Nanobody variants against a Thermosyntropha DUF2922 domain-containing protein

This site on the DUF2922 domain-containing protein from Thermosyntropha poses a mixed chemical problem. Hydrophobic side chains from strand, helix and loop lie among charged residues and exposed backbone, so a binder must cover nonpolar surface without leaving polar groups unpartnered. Every structure and binding outcome described here is computed rather than measured.

Target sequence: MAIERTLVMEFKTEGDKTQRIRVSGAREDLEAAEVNAVMNSIVSKNIFLTSSGDITAKASAYIIAREITEIPLS

Starting nanobody sequence: QVQLQESGGGLVQPGGSLRLSCAASGLSVYDVNASWYRQAPGKERELVATTRARSTGAQYADSVKGRFTISRDNAKNTVSLQMNSLKPEDTAVYYCNLLDEEDGVGDMYWGQGTQVTVSS

Folding the sequences together gives this model.
Amino acid sequence: MAIERTLVMEFKTEGDKTQRIRVSGAREDLEAAEVNAVMNSIVSKNIFLTSSGDITAKASAYIIAREITEIPLS
Amino acid sequence: QVQLQESGGGLVQPGGSLRLSCAASGLSVYDVNASWYRQAPGKERELVATTRARSTGAQYADSVKGRFTISRDNAKNTVSLQMNSLKPEDTAVYYCNLLDEEDGVGDMYWGQGTQVTVSS
């Protein structure tokens, strides 16, 4: 049994559009301070070319935890 | 499955050079935004160098401009950081970061990190 954790960071972009960035394999013990630091760096450095324009602000962040239990087949 | 493997870290004297490498599988390094971050003990992870998808241009933190160079090798599917004129202040764990973005949704990948120590 495995639990897959994906960090989802959402940002505002130019023209009130949004950009979603997903990080697979997020640690169970990932702290809010770590996420905020990365998101702040992304906003302040404005380093990514995105299809939605420049990233201007943080919008939200959350973890999606998914459990996959395989059912044996015969 | 996308996997990243950093290499090239180590111990070096002030003024020395190192070349970090990030080998990727499961995606093309040409098609992604590529960056190097670093984190010293007790400090926040900071951006060092970045280059945008399908571009040869690069941006650098002020503290490393003129000393560090980010590059891609599309044939080997690697992203590299050439670090020259190293200073004790450059001591940190260095992380490869790739962002594969399309239509407002991106997948970001981090390497496990490689230690760089600059000490006499």

Numbering is sequential along each chain, not by an antibody scheme. At the start, the binder's CDR3 backbone pairs with target strand residues Arg20 and Arg22, while all three CDRs reach the target loop around Ile47 and Phe48. Each variant is built from and compared with the incumbent, the best design so far.

1. Probably, p.Leu99Ile + p.Glu102Tyr in CDR3 leaves the binder holding the target more tightly. Ile99 rests against target Ile21 and Phe48, as leucine does. Glu102 only grazes target Ser51, and Tyr102 finds no steady partner. Binder Glu101 also loses its hydrogen bond to target Gln19, so the contacts do not explain the gain. Both swaps carry forward.

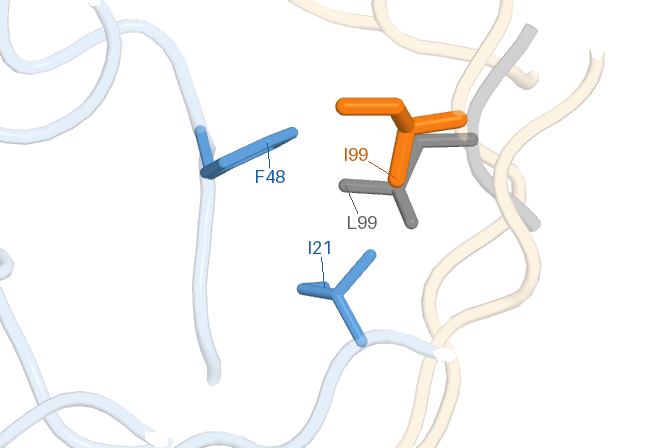
The p.Leu99Ile swap beside target Ile21 and Phe48, with the old side chain gray, the new one orange and target residues blue. Dashes in these pictures mark polar contacts in a single prediction; a bond that most other predictions lack is treated as absent in the text.

2. The prediction for p.Arg52Leu + p.Glu101Asp + p.Asp103Lys + p.Gly104Pro is much poorer binding, with no reliable placement on the target. In the incumbent, CDR2 Arg52 hydrogen-bonds to the backbone of target Asn46, and the CDR3 backbone at Gly104 bonds to target Gln19 and Arg20. Proline lacks an amide hydrogen and may disrupt that pairing, but no single swap can be blamed.

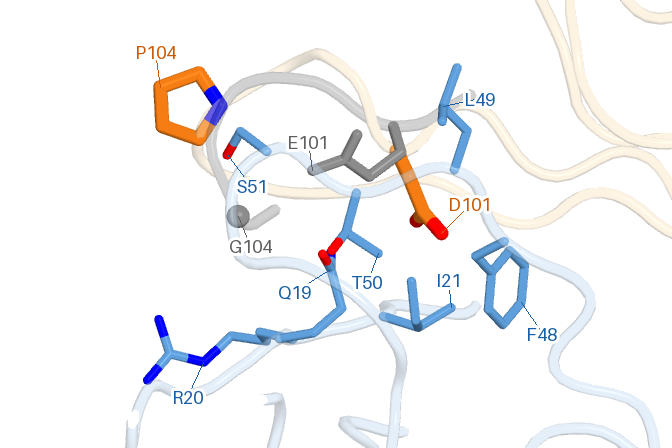
The swaps p.Glu101Asp + p.Gly104Pro, overlaid on the earlier pose near target Gln19, Arg20 and Ser51.

3. The binder bearing p.Glu101Gln is predicted to outperform the incumbent, and replaces it. Glu101 in CDR3 merely lies against target Gln19. Gln101 hydrogen-bonds to that residue and to the backbone of target Leu49, and also contacts Phe48. A neutral amide able to donate hydrogen bonds plausibly suits this partly nonpolar spot better than a carboxylate.

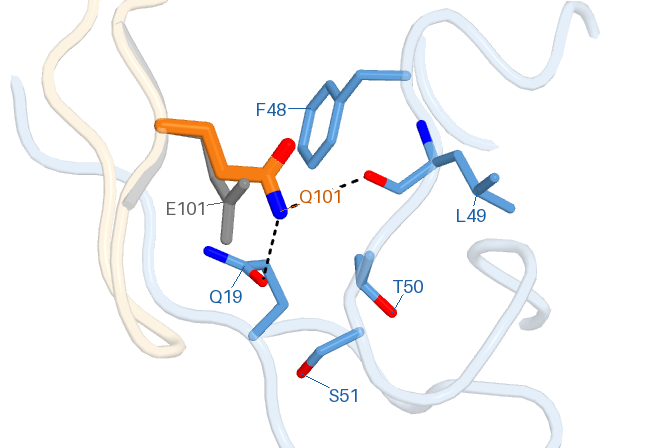
The p.Glu101Gln swap among target Gln19, Phe48 and Leu49.

4. With p.Asn33Asp + p.Ile99Leu + p.Asp100Pro + p.Gln101Asp, engagement with the target likely fades sharply. No dependable complex emerges. The incumbent's Asn33, Ile99 and Gln101 all touch target Phe48, while its Asp100 has no steady contact. New negative charges near that ring, or a proline reshaping CDR3, could be responsible.

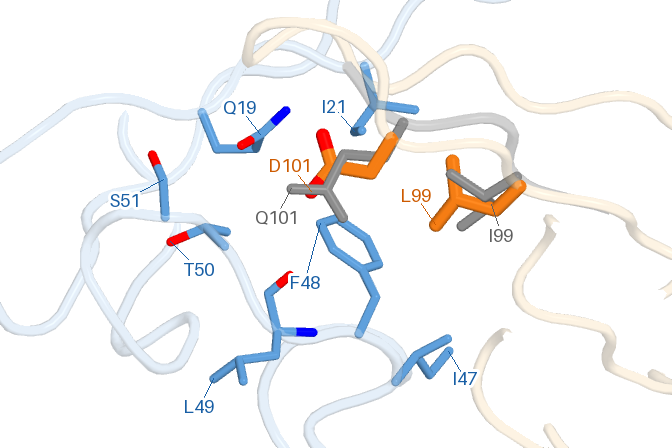
The swaps p.Ile99Leu + p.Gln101Asp, overlaid on the earlier pose near target Gln19, Ile21 and Phe48.

5. Given p.Asn33His in CDR1, the binder likely binds about as well as before. Either side chain leans on target Phe48. Binder Val105 gains contacts with target Gln19 and Arg20, while binder Arg52 loses Phe48, perhaps an even trade. The incumbent keeps Asn33.

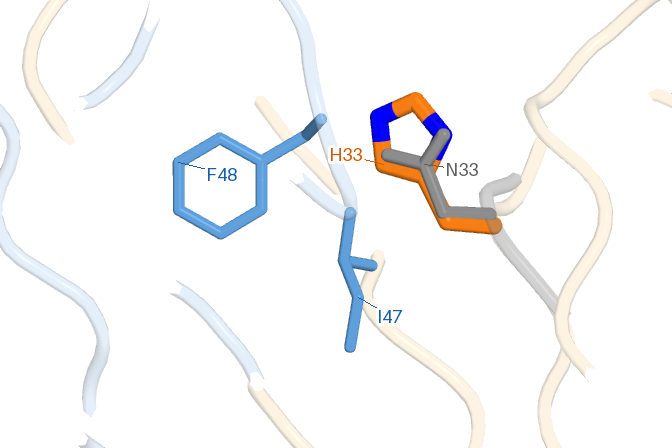
The p.Asn33His swap beside target Ile47 and Phe48.

6. The p.Asn33Asp swap is expected to lower affinity. Where Asn33 rests on target Phe48, Asp33 only brushes it and Ile47, and binder Tyr37 loses contact with target Ser41. Because aspartate and asparagine are similar in size, charge beside a hydrophobic patch is the likely cause. The swap is dropped.

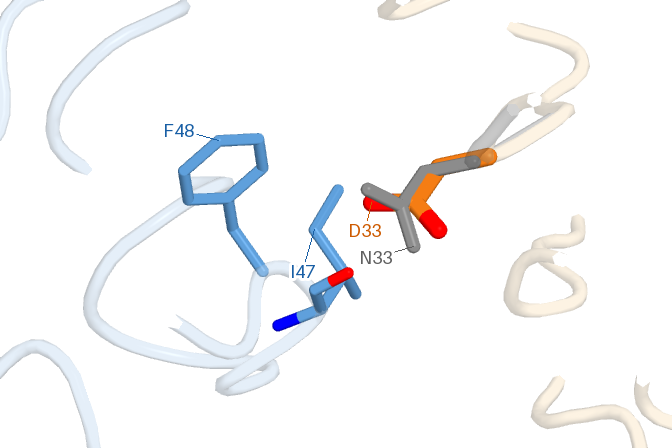
The p.Asn33Asp swap beside target Ile47 and Phe48.

7. Probably, p.Asn33His + p.Ser35Leu + p.Arg52Gln + p.Asp107Phe tightens binding. In CDR1, His33 reaches target Ile47 as well as Phe48, and Leu35 settles against Ile47, which serine hardly meets. CDR2 Gln52 bonds to the target backbone at Ile47, where arginine uses Asn46. CDR3 Phe107 exchanges a salt bridge with target Arg22 for packing against it. Better burial of Ile47 may contribute, though the effects cannot be separated. All four swaps enter the incumbent.

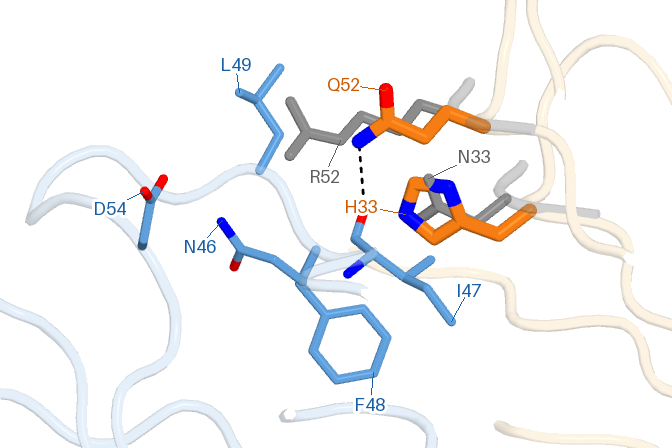
The swaps p.Asn33His + p.Arg52Gln near target Asn46, Ile47 and Phe48.

8. For p.His33Phe + p.Phe107Gln, the computed result is far poorer binding. The incumbent's His33 covers target Ile47 and Phe48, and its Phe107 lies against target Arg22. The variant cannot be placed with confidence, so whether it suffers from the new CDR1 ring, the lost CDR3 ring or both is unresolved here.

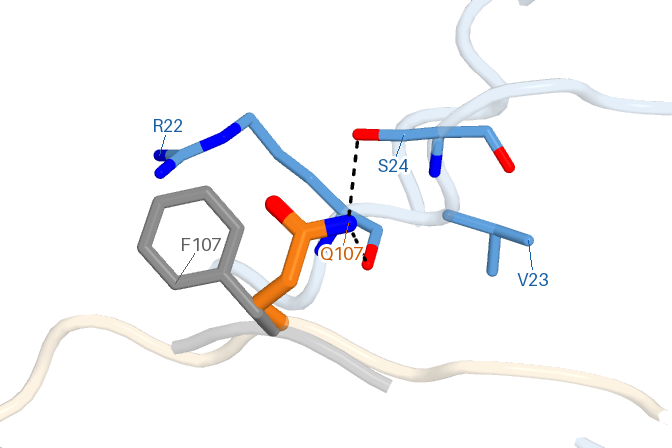
The p.Phe107Gln swap near target Arg22, Val23 and Ser24.

9. The binder bearing p.Gly104Tyr is predicted to fall far short of the incumbent. Gly104 in CDR3 bonds through its backbone to target Gln19 and Arg20, whereas the variant has no trustworthy bound structure. The loop may need a backbone conformation that only glycine adopts easily.

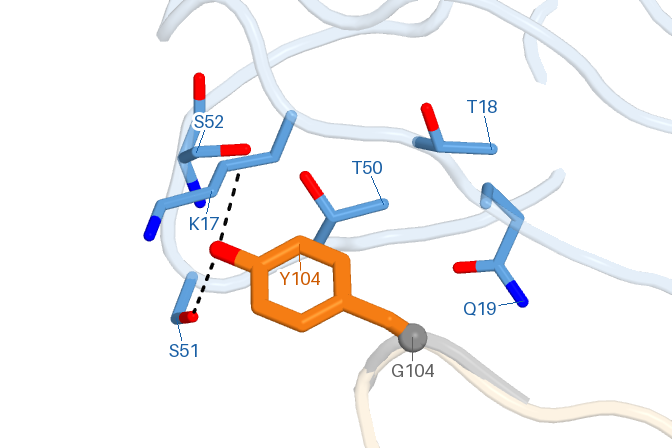
The p.Gly104Tyr swap near target Thr18, Gln19 and Ser51.

10. The p.Gly106Pro variant's hold on the target likely weakens greatly. Gly106 in CDR3 pairs with the backbone of target Arg20 and Arg22. Pro106 keeps the Arg22 bond and touches target Ile21 and Phe48, but loses the Arg20 bond, consistent with its missing amide hydrogen. Added packing apparently cannot replace strand pairing.

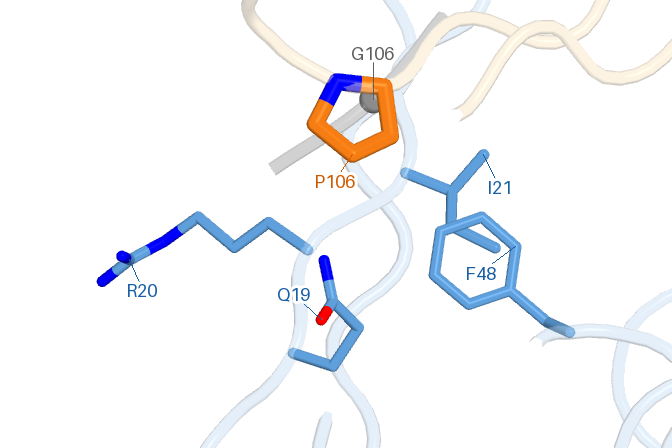
The p.Gly106Pro swap near target Arg20, Ile21 and Phe48.

11. Given p.Ile99Trp + p.Tyr102His + p.Asp103Asn + p.Gly106Ser in CDR3, the binder likely binds much worse. Trp99 adds target Ile42 to the Ile21 and Phe48 contacts, but His102 and Asn103 give up hydrogen bonds to target Gln19 and Ser51, respectively. Ser106 loses the bond to target Arg20 despite having an amide hydrogen, suggesting that even a small side chain disturbs the pairing, although the other swaps may share responsibility.

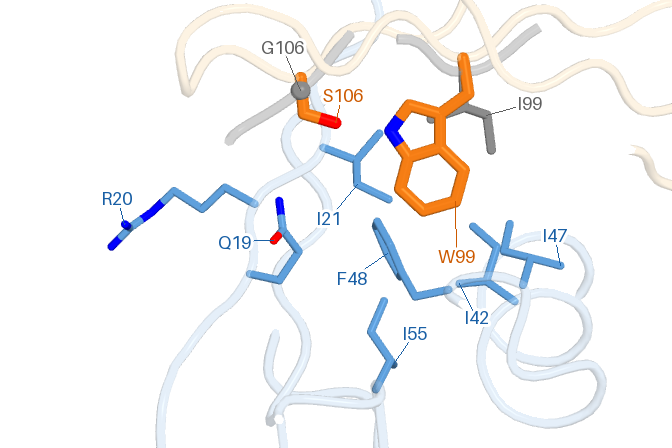
The swaps p.Ile99Trp + p.Gly106Ser near target Arg20, Ile21, Ile42 and Phe48.

12. Together, p.Leu35Val + p.Asp103Thr are expected to lower affinity steeply, and the bound arrangement is uncertain. In the incumbent, Leu35 contacts target Ile47, and Asp103 hydrogen-bonds to the side chain and backbone of target Ser51. Shorter reach in CDR1 or loss of the CDR3 carboxylate could each matter.

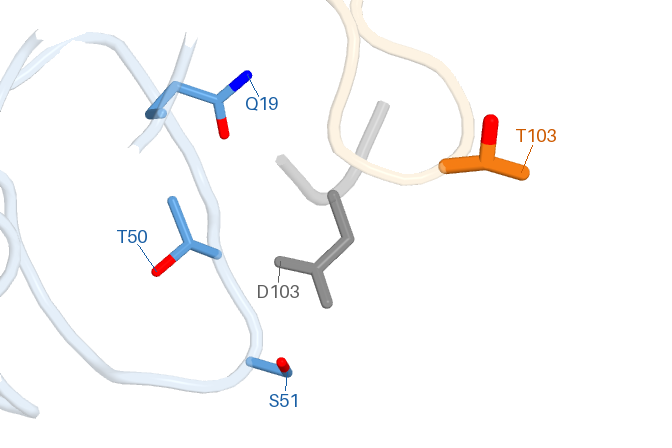
The p.Asp103Thr swap, overlaid on the earlier pose near target Gln19, Thr50 and Ser51.

13. Probably, p.His33Ser leaves the binder attached much less tightly. Histidine lies across target Ile47 and Phe48, which serine scarcely reaches, so the smaller CDR1 residue seems to leave this patch uncovered. Binder Gln59 and Tyr60 also lose contacts with target Lys45.

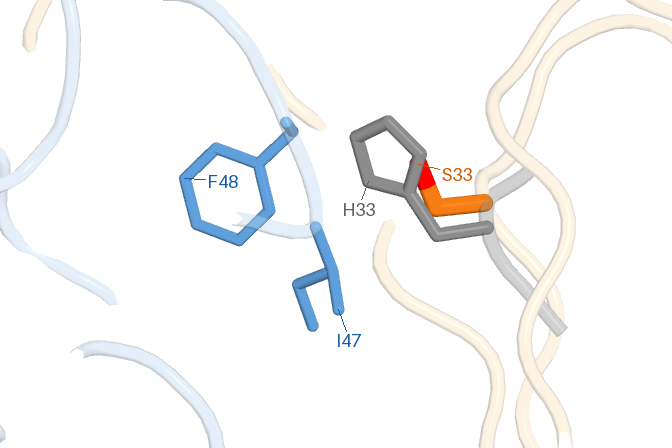
The p.His33Ser swap beside target Ile47 and Phe48.

14. The modelled verdict on p.Gly104Met is much poorer binding. Met104 retains glycine's backbone bonds and adds packing against target Lys17, Thr18, Gln19, Thr50 and Ser52. However, binder Gln59 and Tyr60 let go of target Lys45. Accommodating a side chain here may strain CDR3 or shift the binder away from the target helix.

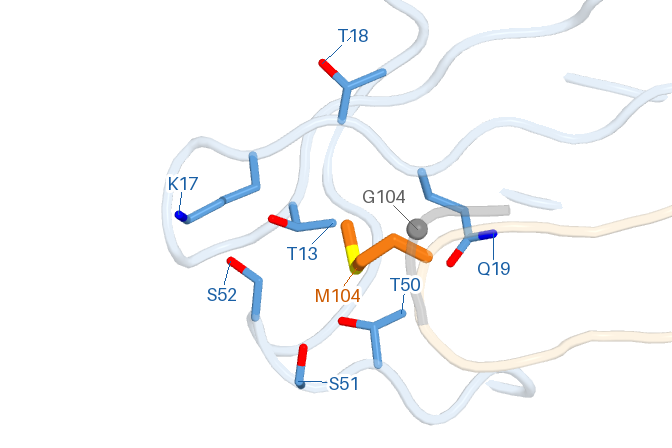
The p.Gly104Met swap among target Lys17, Thr18, Gln19, Thr50 and Ser52.

15. The binder bearing p.Gln101Phe + p.Tyr102Ile + p.Asp103Thr + p.Gly106Glu is computed to underperform the incumbent by a wide margin, with no convincing docked position. The replaced CDR3 residues hydrogen-bond to target Gln19, Arg20, Arg22, Leu49 and Ser51. Disruption of this network is a plausible cause, though each swap's share is unknown.

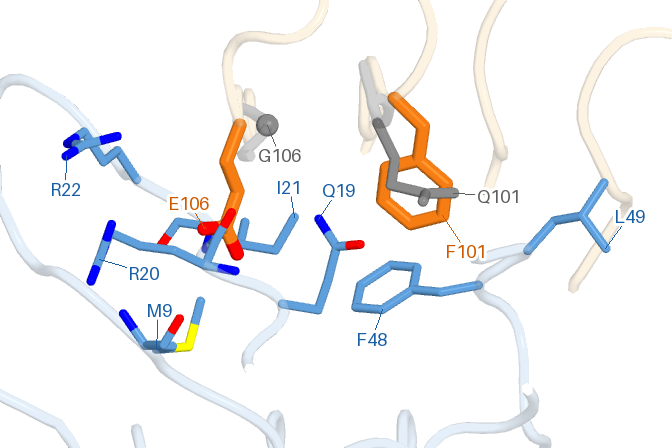
The swaps p.Gln101Phe + p.Gly106Glu, overlaid on the earlier pose near target Gln19, Arg20, Arg22 and Phe48.

16. With p.Met108Leu, engagement likely falls off severely. Met108 in CDR3 nestles among target Met9, Ile21, Val23 and Val38 while its backbone pairs with Arg22. The variant yields no reliable complex. Leucine is also hydrophobic, so the site may depend on methionine's flexible, unbranched shape.

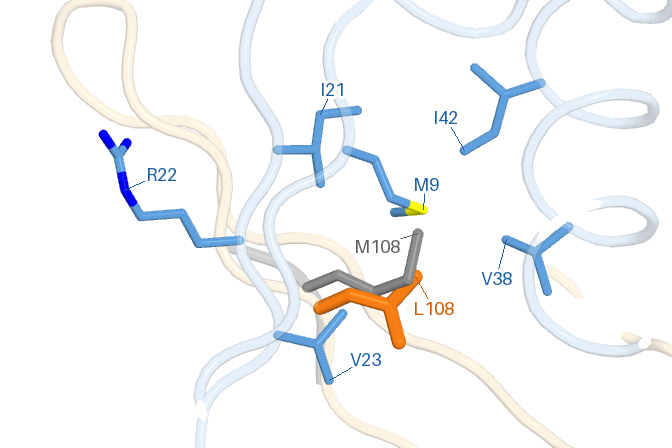
The p.Met108Leu swap among target Met9, Ile21, Val23 and Val38.

17. Given p.His33Phe alone, the binder likely binds far worse. Phe33 contacts target Ile47 and Phe48 as histidine does, so the local contacts do not explain the loss. Elsewhere, binder Arg45 gains a salt bridge to target Glu34, while binder Gln59 and Tyr60 release target Lys45, suggesting that the larger ring reseats the binder.

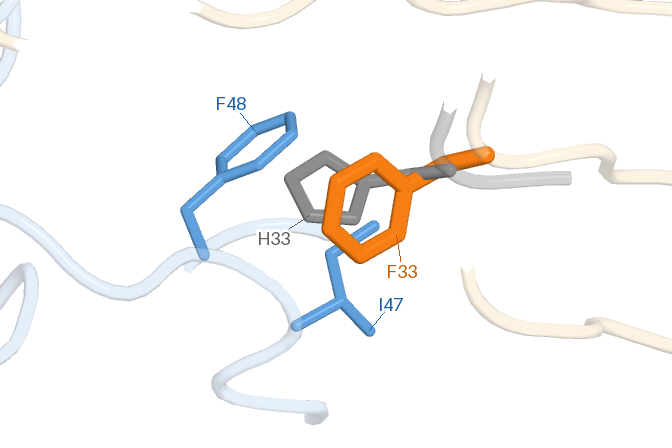
The p.His33Phe swap beside target Ile47 and Phe48.

18. In CDR3, p.Ile99Thr + p.Gly104Lys is expected to reduce affinity greatly, leaving no credible binding geometry. Threonine puts a smaller, polar group where Ile99 meets target Ile21 and Phe48, and lysine replaces the glycine paired with target Arg20. The result agrees with the other substitutions at 104, but either swap may contribute.

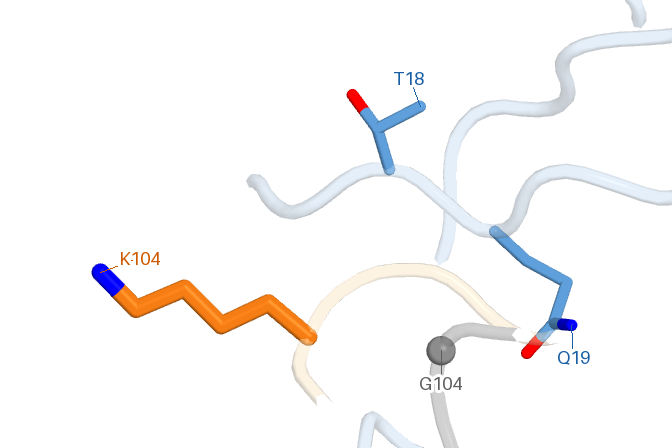
The p.Gly104Lys swap beside target Thr18 and Gln19.

The best design overall is variant 7, which is predicted to bind far better than the start and has a confidently modelled interface. It carries p.Asn33His + p.Ser35Leu + p.Arg52Gln + p.Leu99Ile + p.Glu101Gln + p.Glu102Tyr + p.Asp107Phe.

Final nanobody sequence: QVQLQESGGGLVQPGGSLRLSCAASGLSVYDVHALWYRQAPGKERELVATTQARSTGAQYADSVKGRFTISRDNAKNTVSLQMNSLKPEDTAVYYCNLIDQYDGVGFMYWGQGTQVTVSS

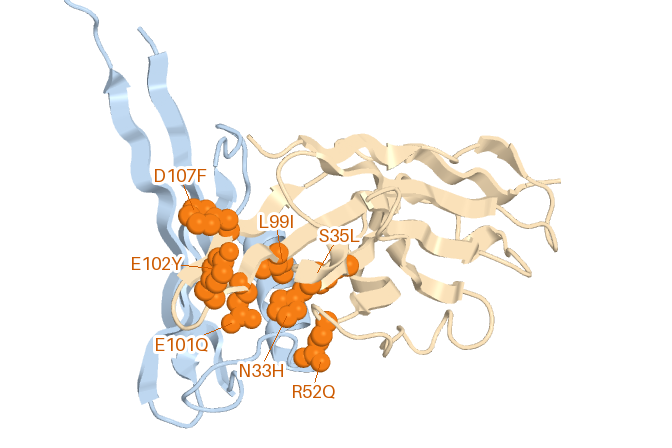
The final complex, with the target pale blue, the binder pale orange and side chains that differ from the start as orange spheres.

For this target, the predictions favor a CDR3 that pairs with the strand at Arg20 and Arg22, with glycines at binder positions 104 and 106 and a flexible methionine at 108 reaching between strand and helix. They also favor a neutral amide at binder position 101, linking target Gln19 and the Leu49 backbone.

Over target Ile47 and Phe48, they favor a medium-sized, neutral, polar residue at binder position 33, either histidine or asparagine. Support for the binder's aliphatic Leu35 and Ile99, hydrogen-bonding Gln52 and Asp103, and aromatic Tyr102 and Phe107 is less direct, since these change only in combination.

The predictions disfavor aspartate, serine or phenylalanine at binder position 33, leucine at 108, and replacement of either glycine. New local contacts are no assurance of tighter predicted binding, particularly when strand pairing breaks or binder Gln59 and Tyr60 lose their hold on target Lys45.